The binder covered a patch of loops and an adjoining helical stretch on the bacterial enzyme 2,3,4,5-tetrahydropyridine-2,6-dicarboxylate N-acetyltransferase. This surface combined aliphatic and aromatic side chains with small polar residues and several arginines. The binder was a 73-residue minibinder built from helices and three strands. Every structure and effect described here was predicted by computation, and none came from a binding measurement.

Target sequence: MPLYALGDAEPDIHPTAYVHPDAVVIGNVTLGPESTVWPTAVLRGDDGRIEVGARTSIQDGSIIHTTLREPTIIGDEVTVGHNVHIEASTIGNRALISSGSVVLNGSRIGEGAVVAAGAVVSPNAEVPAHRMALGVPARVREGYEVPADRWRHSVESYVDRGHRFRAQLRKLEG

Starting binder sequence: SDYTDEVLAAAVAERFPDIIRRIFGDSDELARRANIEYFEDGDEVIVIVEYYNGDAWDVIVFVVPEEDVERQR

Structure prediction before any mutation:
Amino acid sequence: MPLYALGDAEPDIHPTAYVHPDAVVIGNVTLGPESTVWPTAVLRGDDGRIEVGARTSIQDGSIIHTTLREPTIIGDEVTVGHNVHIEASTIGNRALISSGSVVLNGSRIGEGAVVAAGAVVSPNAEVPAHRMALGVPARVREGYEVPADRWRHSVESYVDRGHRFRAQLRKLEG
Amino acid sequence: SDYTDEVLAAAVAERFPDIIRRIFGDSDELARRANIEYFEDGDEVIVIVEYYNGDAWDVIVFVVPEEDVERQR
Repeated sequence: MPLYALGDAEPDIHPTAYVHPDAVVIGNVTLGPESTVWPTAVLRGDDGRIEVGARTSIQDGSIIHTTLREPTIIGDEVTVGHNVHIEASTIGNRALISSGSVVLNGSRIGEGAVVAAGAVVSPNAEVPAHRMALGVPARVREGYEVPADRWRHSVESYVDRGHRFRAQLRKLEG
Repeated sequence: SDYTDEVLAAAVAERFPDIIRRIFGDSDELARRANIEYFEDGDEVIVIVEYYNGDAWDVIVFVVPEEDVERQR
């Protein structure tokens, strides 16, 4: 089981959430209903808390950390892509954090917002709801509004994948 | 104007070679395997890539300069 207590801090994992055996979850971490954590992802709640909402996916290789001063709060139906780094930030519901991006401490990513692939969101930056941020350092695009339910198909497919992995995954001996 | 999947995939792969190599191998595979949607906004092209990874639908949003996309024509 990839869950670790640190002193009195223990992960609080909803019974319907899925944590892959090759993920690592440490300390003060809450996973909401039907949330999913995939191989090699690390959620380390040693300095403060990490909250992950319902039906959110934390995909392969992503590293989620927090600080004493600010928690990491990831909302509902968020897609956290592959190899993402999120530090002590707030991510609104239905946001997409694209593969390879970095979201640094104190940042606020609005509901339905997008962080484009490879972007680095500076500390304390804000990406307004339904807007897109891109580049290094990330800047917010004007003039484009992300549709409210644009990523629903991906969210639903990852929920389904979590149920399938829980039911069907078995480690082969070797 | 209207960009083909092949042109968009080439521009994305040129700008994000590590990501595209890991997931697709090359731009031809990206163009073949993904559903590609795009918008032009100012001097940039927003490229939405949706693909089936064998179990789930992944989505990645890329942003590339328009001139990089035009160079692939």

In the starting model, the binder's third strand ran along the target, with binder V61 hydrogen bonded backbone to backbone with target A117. The first and second strands placed hydrophobic side chains against target M132, Y144 and W151, and acidic ones against target R139, R141 and R150. Each mutant was made from the running best, initially this design, and compared with it.

The double mutation R22T and E50Q was predicted to diminish binding, and it was not kept. Binder R22, in the second helix, had only grazed target N83, whereas E50, in the second strand, had formed a salt bridge with target R150. The mutant could not be placed reliably on the target, so its new contacts were unknown. Glutamine has roughly the shape of glutamate without the charge, which made loss of the salt bridge a plausible cause, although the two mutations were not separated.

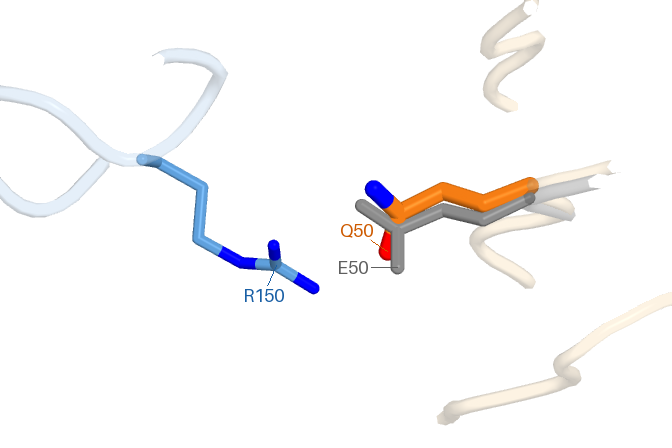
Binder mutation E50Q beside target R150, with the old side chain in gray, the new one in orange and the target in blue. Only one of the repeated predictions is pictured each time, with dashes for its possible hydrogen bonds; only those that persist from model to model count as bonds in the text.

With D58L and I60L together, predicted affinity fell sharply, and the starting design remained the running best. Both positions lay in the binder's third strand. D58 had rested against target Y158 and hydrogen bonded to it, while I60 had made only glancing contact with target S98, S99 and A117. No dependable bound arrangement emerged for the mutant. A leucine side chain cannot hydrogen bond to a tyrosine hydroxyl, which may have mattered at position 58, but the altered branching at position 60 could also have contributed.

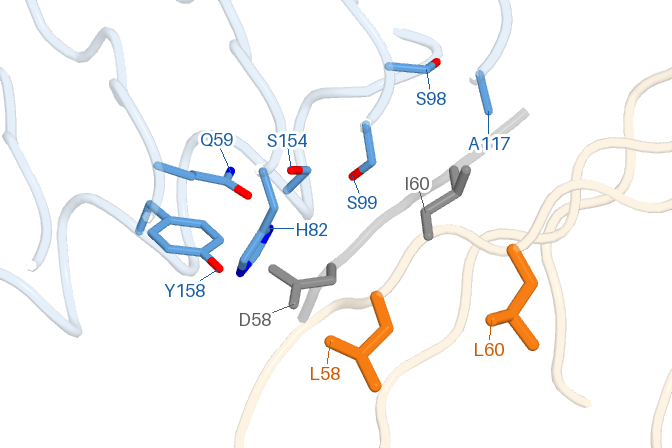
Binder mutations D58L and I60L, with target residues including S98, S99, A117 and Y158.

The modelled interface deteriorated with A56W, which was discarded. Binder A56, at the start of the third strand, had nestled against S157, Y158 and R161 on the target's helical stretch. The tryptophan mutant had no well-defined position on the target. Probably a site that accommodated a methyl group so closely had too little room for an indole ring.

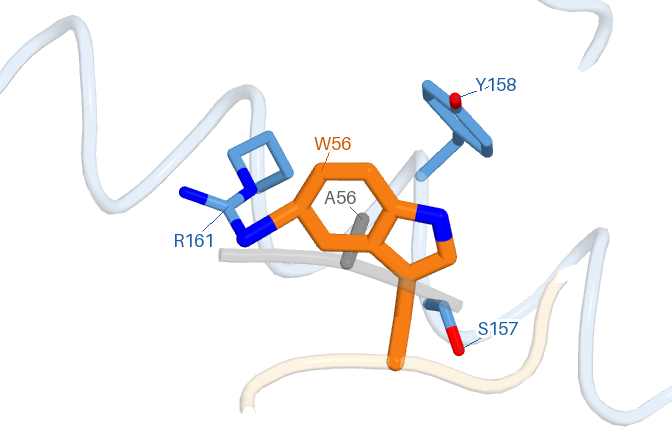
Binder mutation A56W with target S157, Y158 and R161.

I60V left predicted binding essentially unchanged and was not carried forward. Where the binder's isoleucine had brushed target S98, S99 and A117, the valine settled against S99, and elsewhere binder N53 gained a hydrogen bond to target R161. Both side chains are beta-branched and well suited to a strand, which may explain why the exchange was tolerated. The added contacts brought no evident advantage.

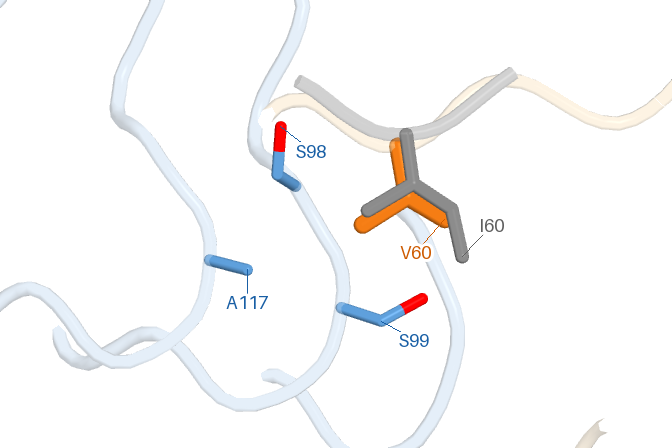
Binder mutation I60V with target S98, S99 and A117.

Predicted binding was reduced by D41T, so the aspartate stayed. In the binder's first strand, D41 had engaged target R141 through both a salt bridge and a backbone hydrogen bond. The placement of the mutant was too uncertain to show what survived. Threonine could in principle preserve a backbone bond, but it offers no negative charge to the arginine, and this was the likely cost.

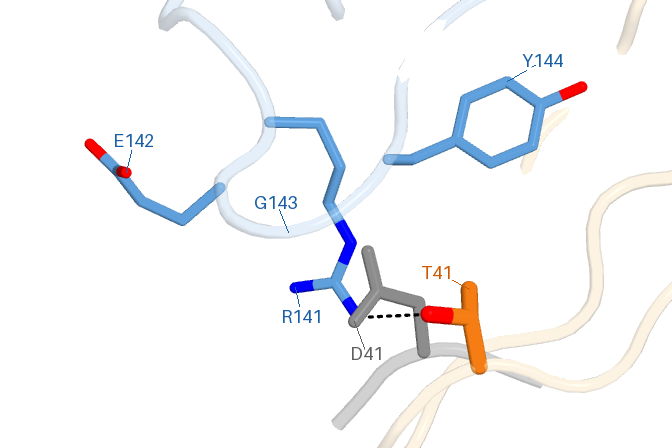
Binder mutation D41T with target R141, E142, G143 and Y144.

Combining E37K with V61E was predicted to diminish binding greatly, and neither mutation was retained. Binder E37, in the first strand, had been salt bridged to target R150. Binder V61 had sat among target V114, M132 and W151, with backbone hydrogen bonds to target S98 and A117. No credible complex was obtained for the mutant. Either change could have been responsible, since one put a positive charge near an arginine and the other put a carboxylate into a hydrophobic site, where shedding its water would be costly.

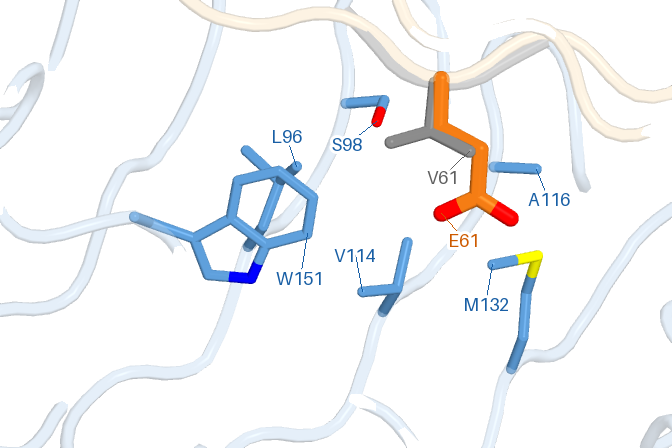
Binder mutation V61E, overlaid on the earlier design's pose, with target residues including L96, V114, M132 and W151.

E44P caused a large fall in predicted affinity and was dropped. Binder E44, in the second strand, had formed salt bridges with target R139 and R141, and the model gave no reliable position for the mutant. Proline removes the charge, lacks the backbone amide hydrogen used in strand pairing and restricts the chain's geometry. The result could therefore have reflected lost attraction, a distorted binder sheet or both.

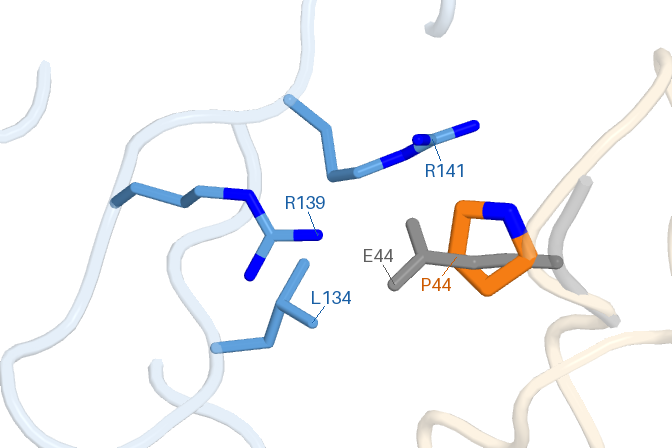
Binder mutation E44P, superimposed on the earlier design's pose, with target L134, R139 and R141.

When E37D and E50S were made together, the modelled interface deteriorated severely, and the running best stayed the same. Both binder glutamates had paired with target R150, and the contacts of their replacements could not be established. Aspartate keeps the charge on a shorter arm, while serine is short and neutral. Together with the earlier mutant containing E50Q, this suggested that R150 was best served by long acidic side chains, though neither position was tested alone.

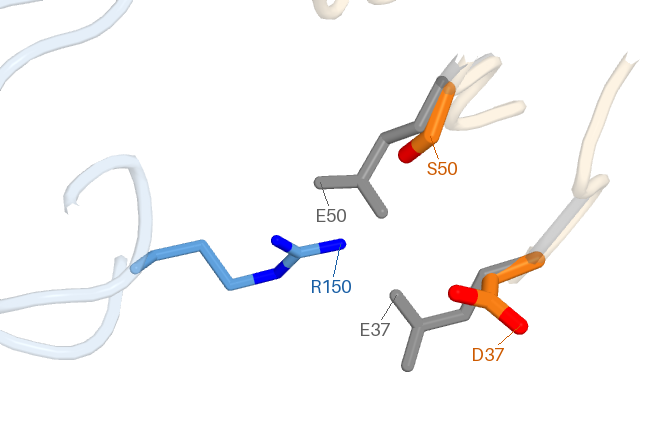
Binder mutations E37D and E50S, overlaid on the earlier design's pose, with target R150.

W57M was predicted to boost binding greatly, and this mutant became the running best. In the binder's third strand, W57 had lain against target H153 and S157 while its backbone hydrogen bonded to target S154 and S157. Methionine kept the backbone bonds and the contact with H153, but no longer leaned on S157. A slimmer, flexible side chain may have fitted more easily beside the target helix than a rigid indole, although the contacts alone did not explain so large a gain.

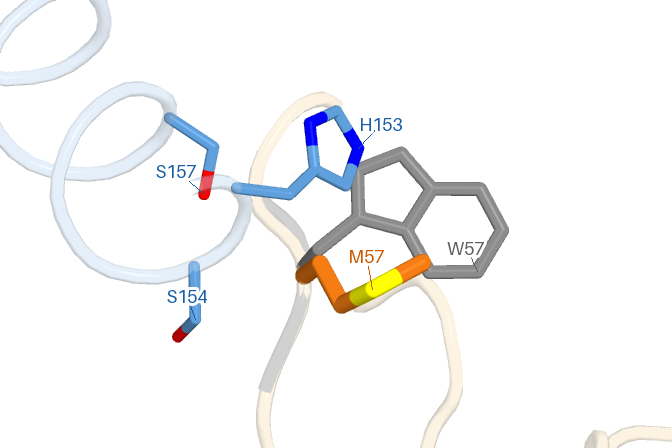
Binder mutation W57M with target H153, S154 and S157.

Predicted affinity fell when F62V was added to the W57M design, so the phenylalanine was retained. Binder F62, in the third strand, had pressed against target A117, which the valine scarcely reached. The backbone hydrogen bond between binder D41 and target R141 also disappeared. The larger side chain seemed to be needed to span the gap to the small alanine, and shortening it may have subtly changed how the sheet sat.

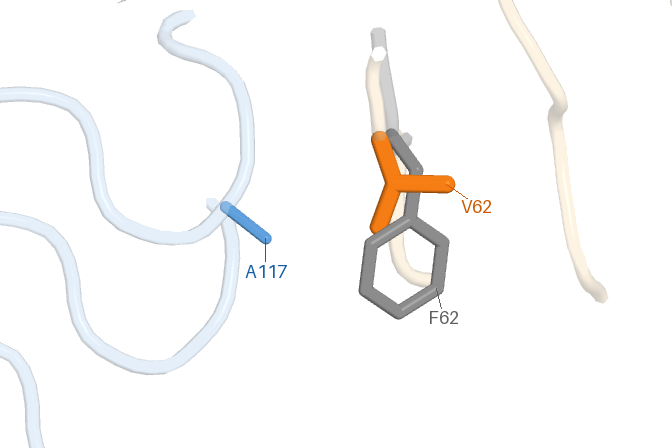
Binder mutation F62V with target A117.

With I48A, predicted binding was much reduced, and the mutation was set aside. Binder I48, in the second strand, had made hydrophobic contact with target W151, whereas the alanine mutant found no convincing place on the target. Trimming isoleucine to a methyl group probably left a gap beside the indole, and it may also have weakened the strand, since alanine favors that structure less.

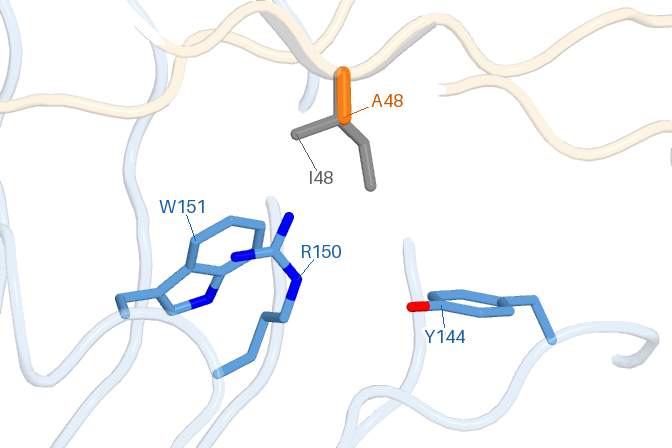
Binder mutation I48A, laid over the earlier design's pose, with target Y144, R150 and W151.

D58Y was predicted to diminish binding and was not adopted. The binder's new tyrosine lay against target H82 and Y158 but lacked the hydrogen bond that aspartate had made to Y158. Binder I19, I23 and M57 gained contacts with target S99, H82 and S154, respectively, while binder D55 lost a salt bridge that it made with target R161 in the running best. The extra packing apparently did not repay the lost polar interactions.

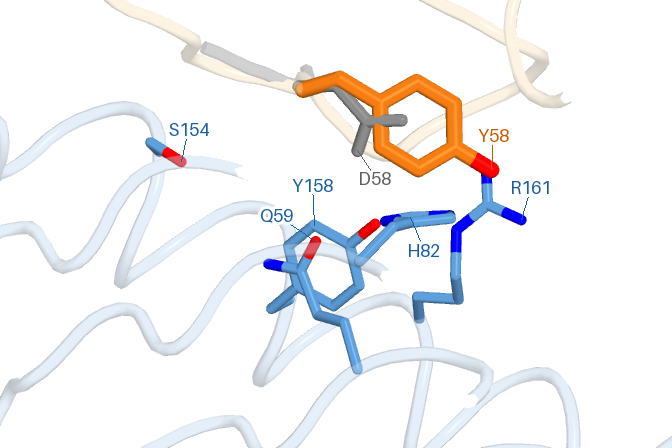
Binder mutation D58Y with target Q59, H82, S154, Y158 and R161.

The modelled interface deteriorated sharply with F16L, and the W57M design remained the running best. Binder F16, in a loop, had only skimmed target A117, yet the leucine mutant could not be positioned with any certainty. So slight a contact did not account for the outcome. One possibility was that the aromatic ring supported the binder's own fold.

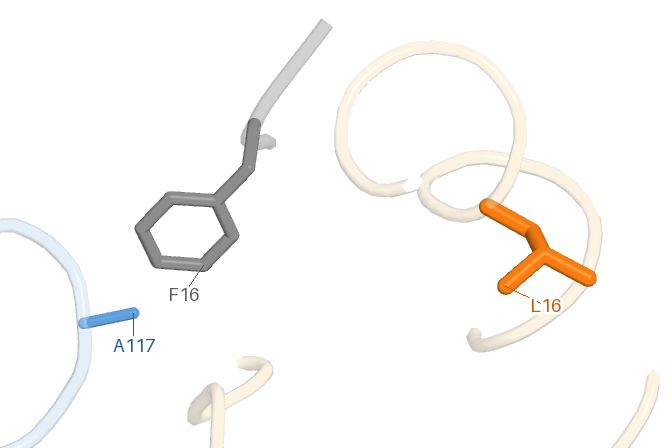
Binder mutation F16L, superimposed on the earlier design's pose, with target A117.

Predicted affinity rose with I23H, which joined W57M in the running best. Binder I23, in the second helix, had made no consistent contact with the target. The histidine rested against target H82 and hydrogen bonded to target S99, while binder I19, R22 and M57 gained contacts with target S99, N83 and S154, respectively. An imidazole offers both a flat face and hydrogen-bonding nitrogens, which probably suited this polar patch better than a purely aliphatic side chain.

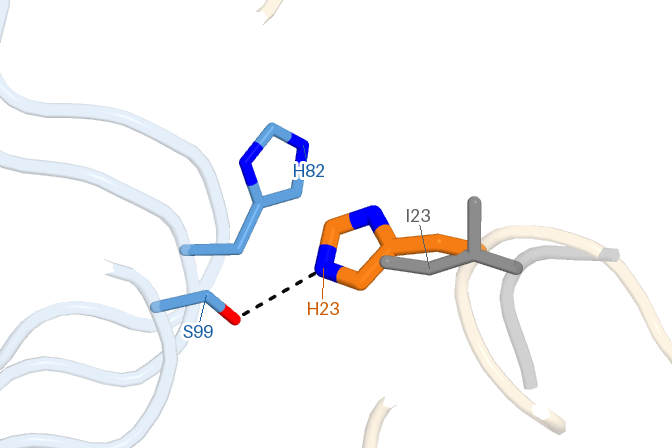
Binder mutation I23H with target H82 and S99.

Predicted binding was improved by F39V and D58T together, and both were carried forward. In the binder's first strand, valine maintained the contact that phenylalanine had made with target Y144. In the third, threonine preserved the hydrogen bond to target Y158, though not the aspartate's packing against it. Binder I19, H23 and D55 also gained close contacts with target A117, S99 and R161, respectively. Both new residues are beta-branched and may have steadied the sheet, but neither could be credited individually.

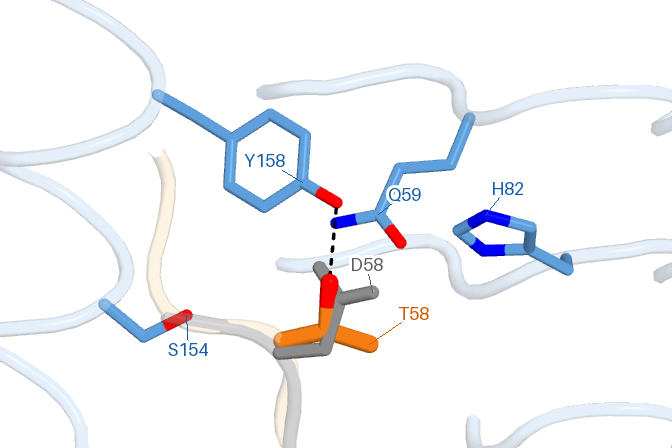
Binder mutation D58T with target Q59, H82, S154 and Y158.

The best design overall carried I23H, F39V, W57M and D58T. Its predicted binding was greatly improved over the start, and its interface was modelled with confidence.

Final binder sequence: SDYTDEVLAAAVAERFPDIIRRHFGDSDELARRANIEYVEDGDEVIVIVEYYNGDAMTVIVFVVPEEDVERQR

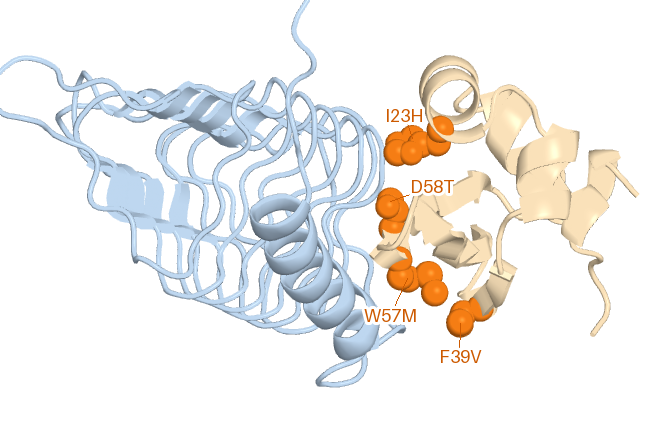
The whole final complex, with the target in pale blue, the binder in pale orange and the side chains that differ from the start as orange spheres.

Taken together, the predictions favored a binder strand held by backbone hydrogen bonds, from position 61 to target S98 and A117 and from position 57 to target S154 and S157. Around it they favored hydrophobic side chains, with binder I48, V59 and V61 against target W151 and its neighbors, and F62 reaching target A117. Beside the target helix, the preferred binder residues were a small alanine at 56, methionine over tryptophan at 57, and a compact hydrogen-bonding partner for target Y158 at 58. Acidic residues at binder positions 37 and 50 matched target R150, those at 41 and 44 matched target R141, and histidine at 23 suited target H82 and S99. Valine was acceptable at binder positions 39 and 60. In the binder, the predictions argued against bulk at 56 or 58, proline at 44, and smaller replacements for F16, I48 or F62. They also disfavored removing the charges that faced the target's arginines or burying a charge at 61, although much of that evidence came from double mutants.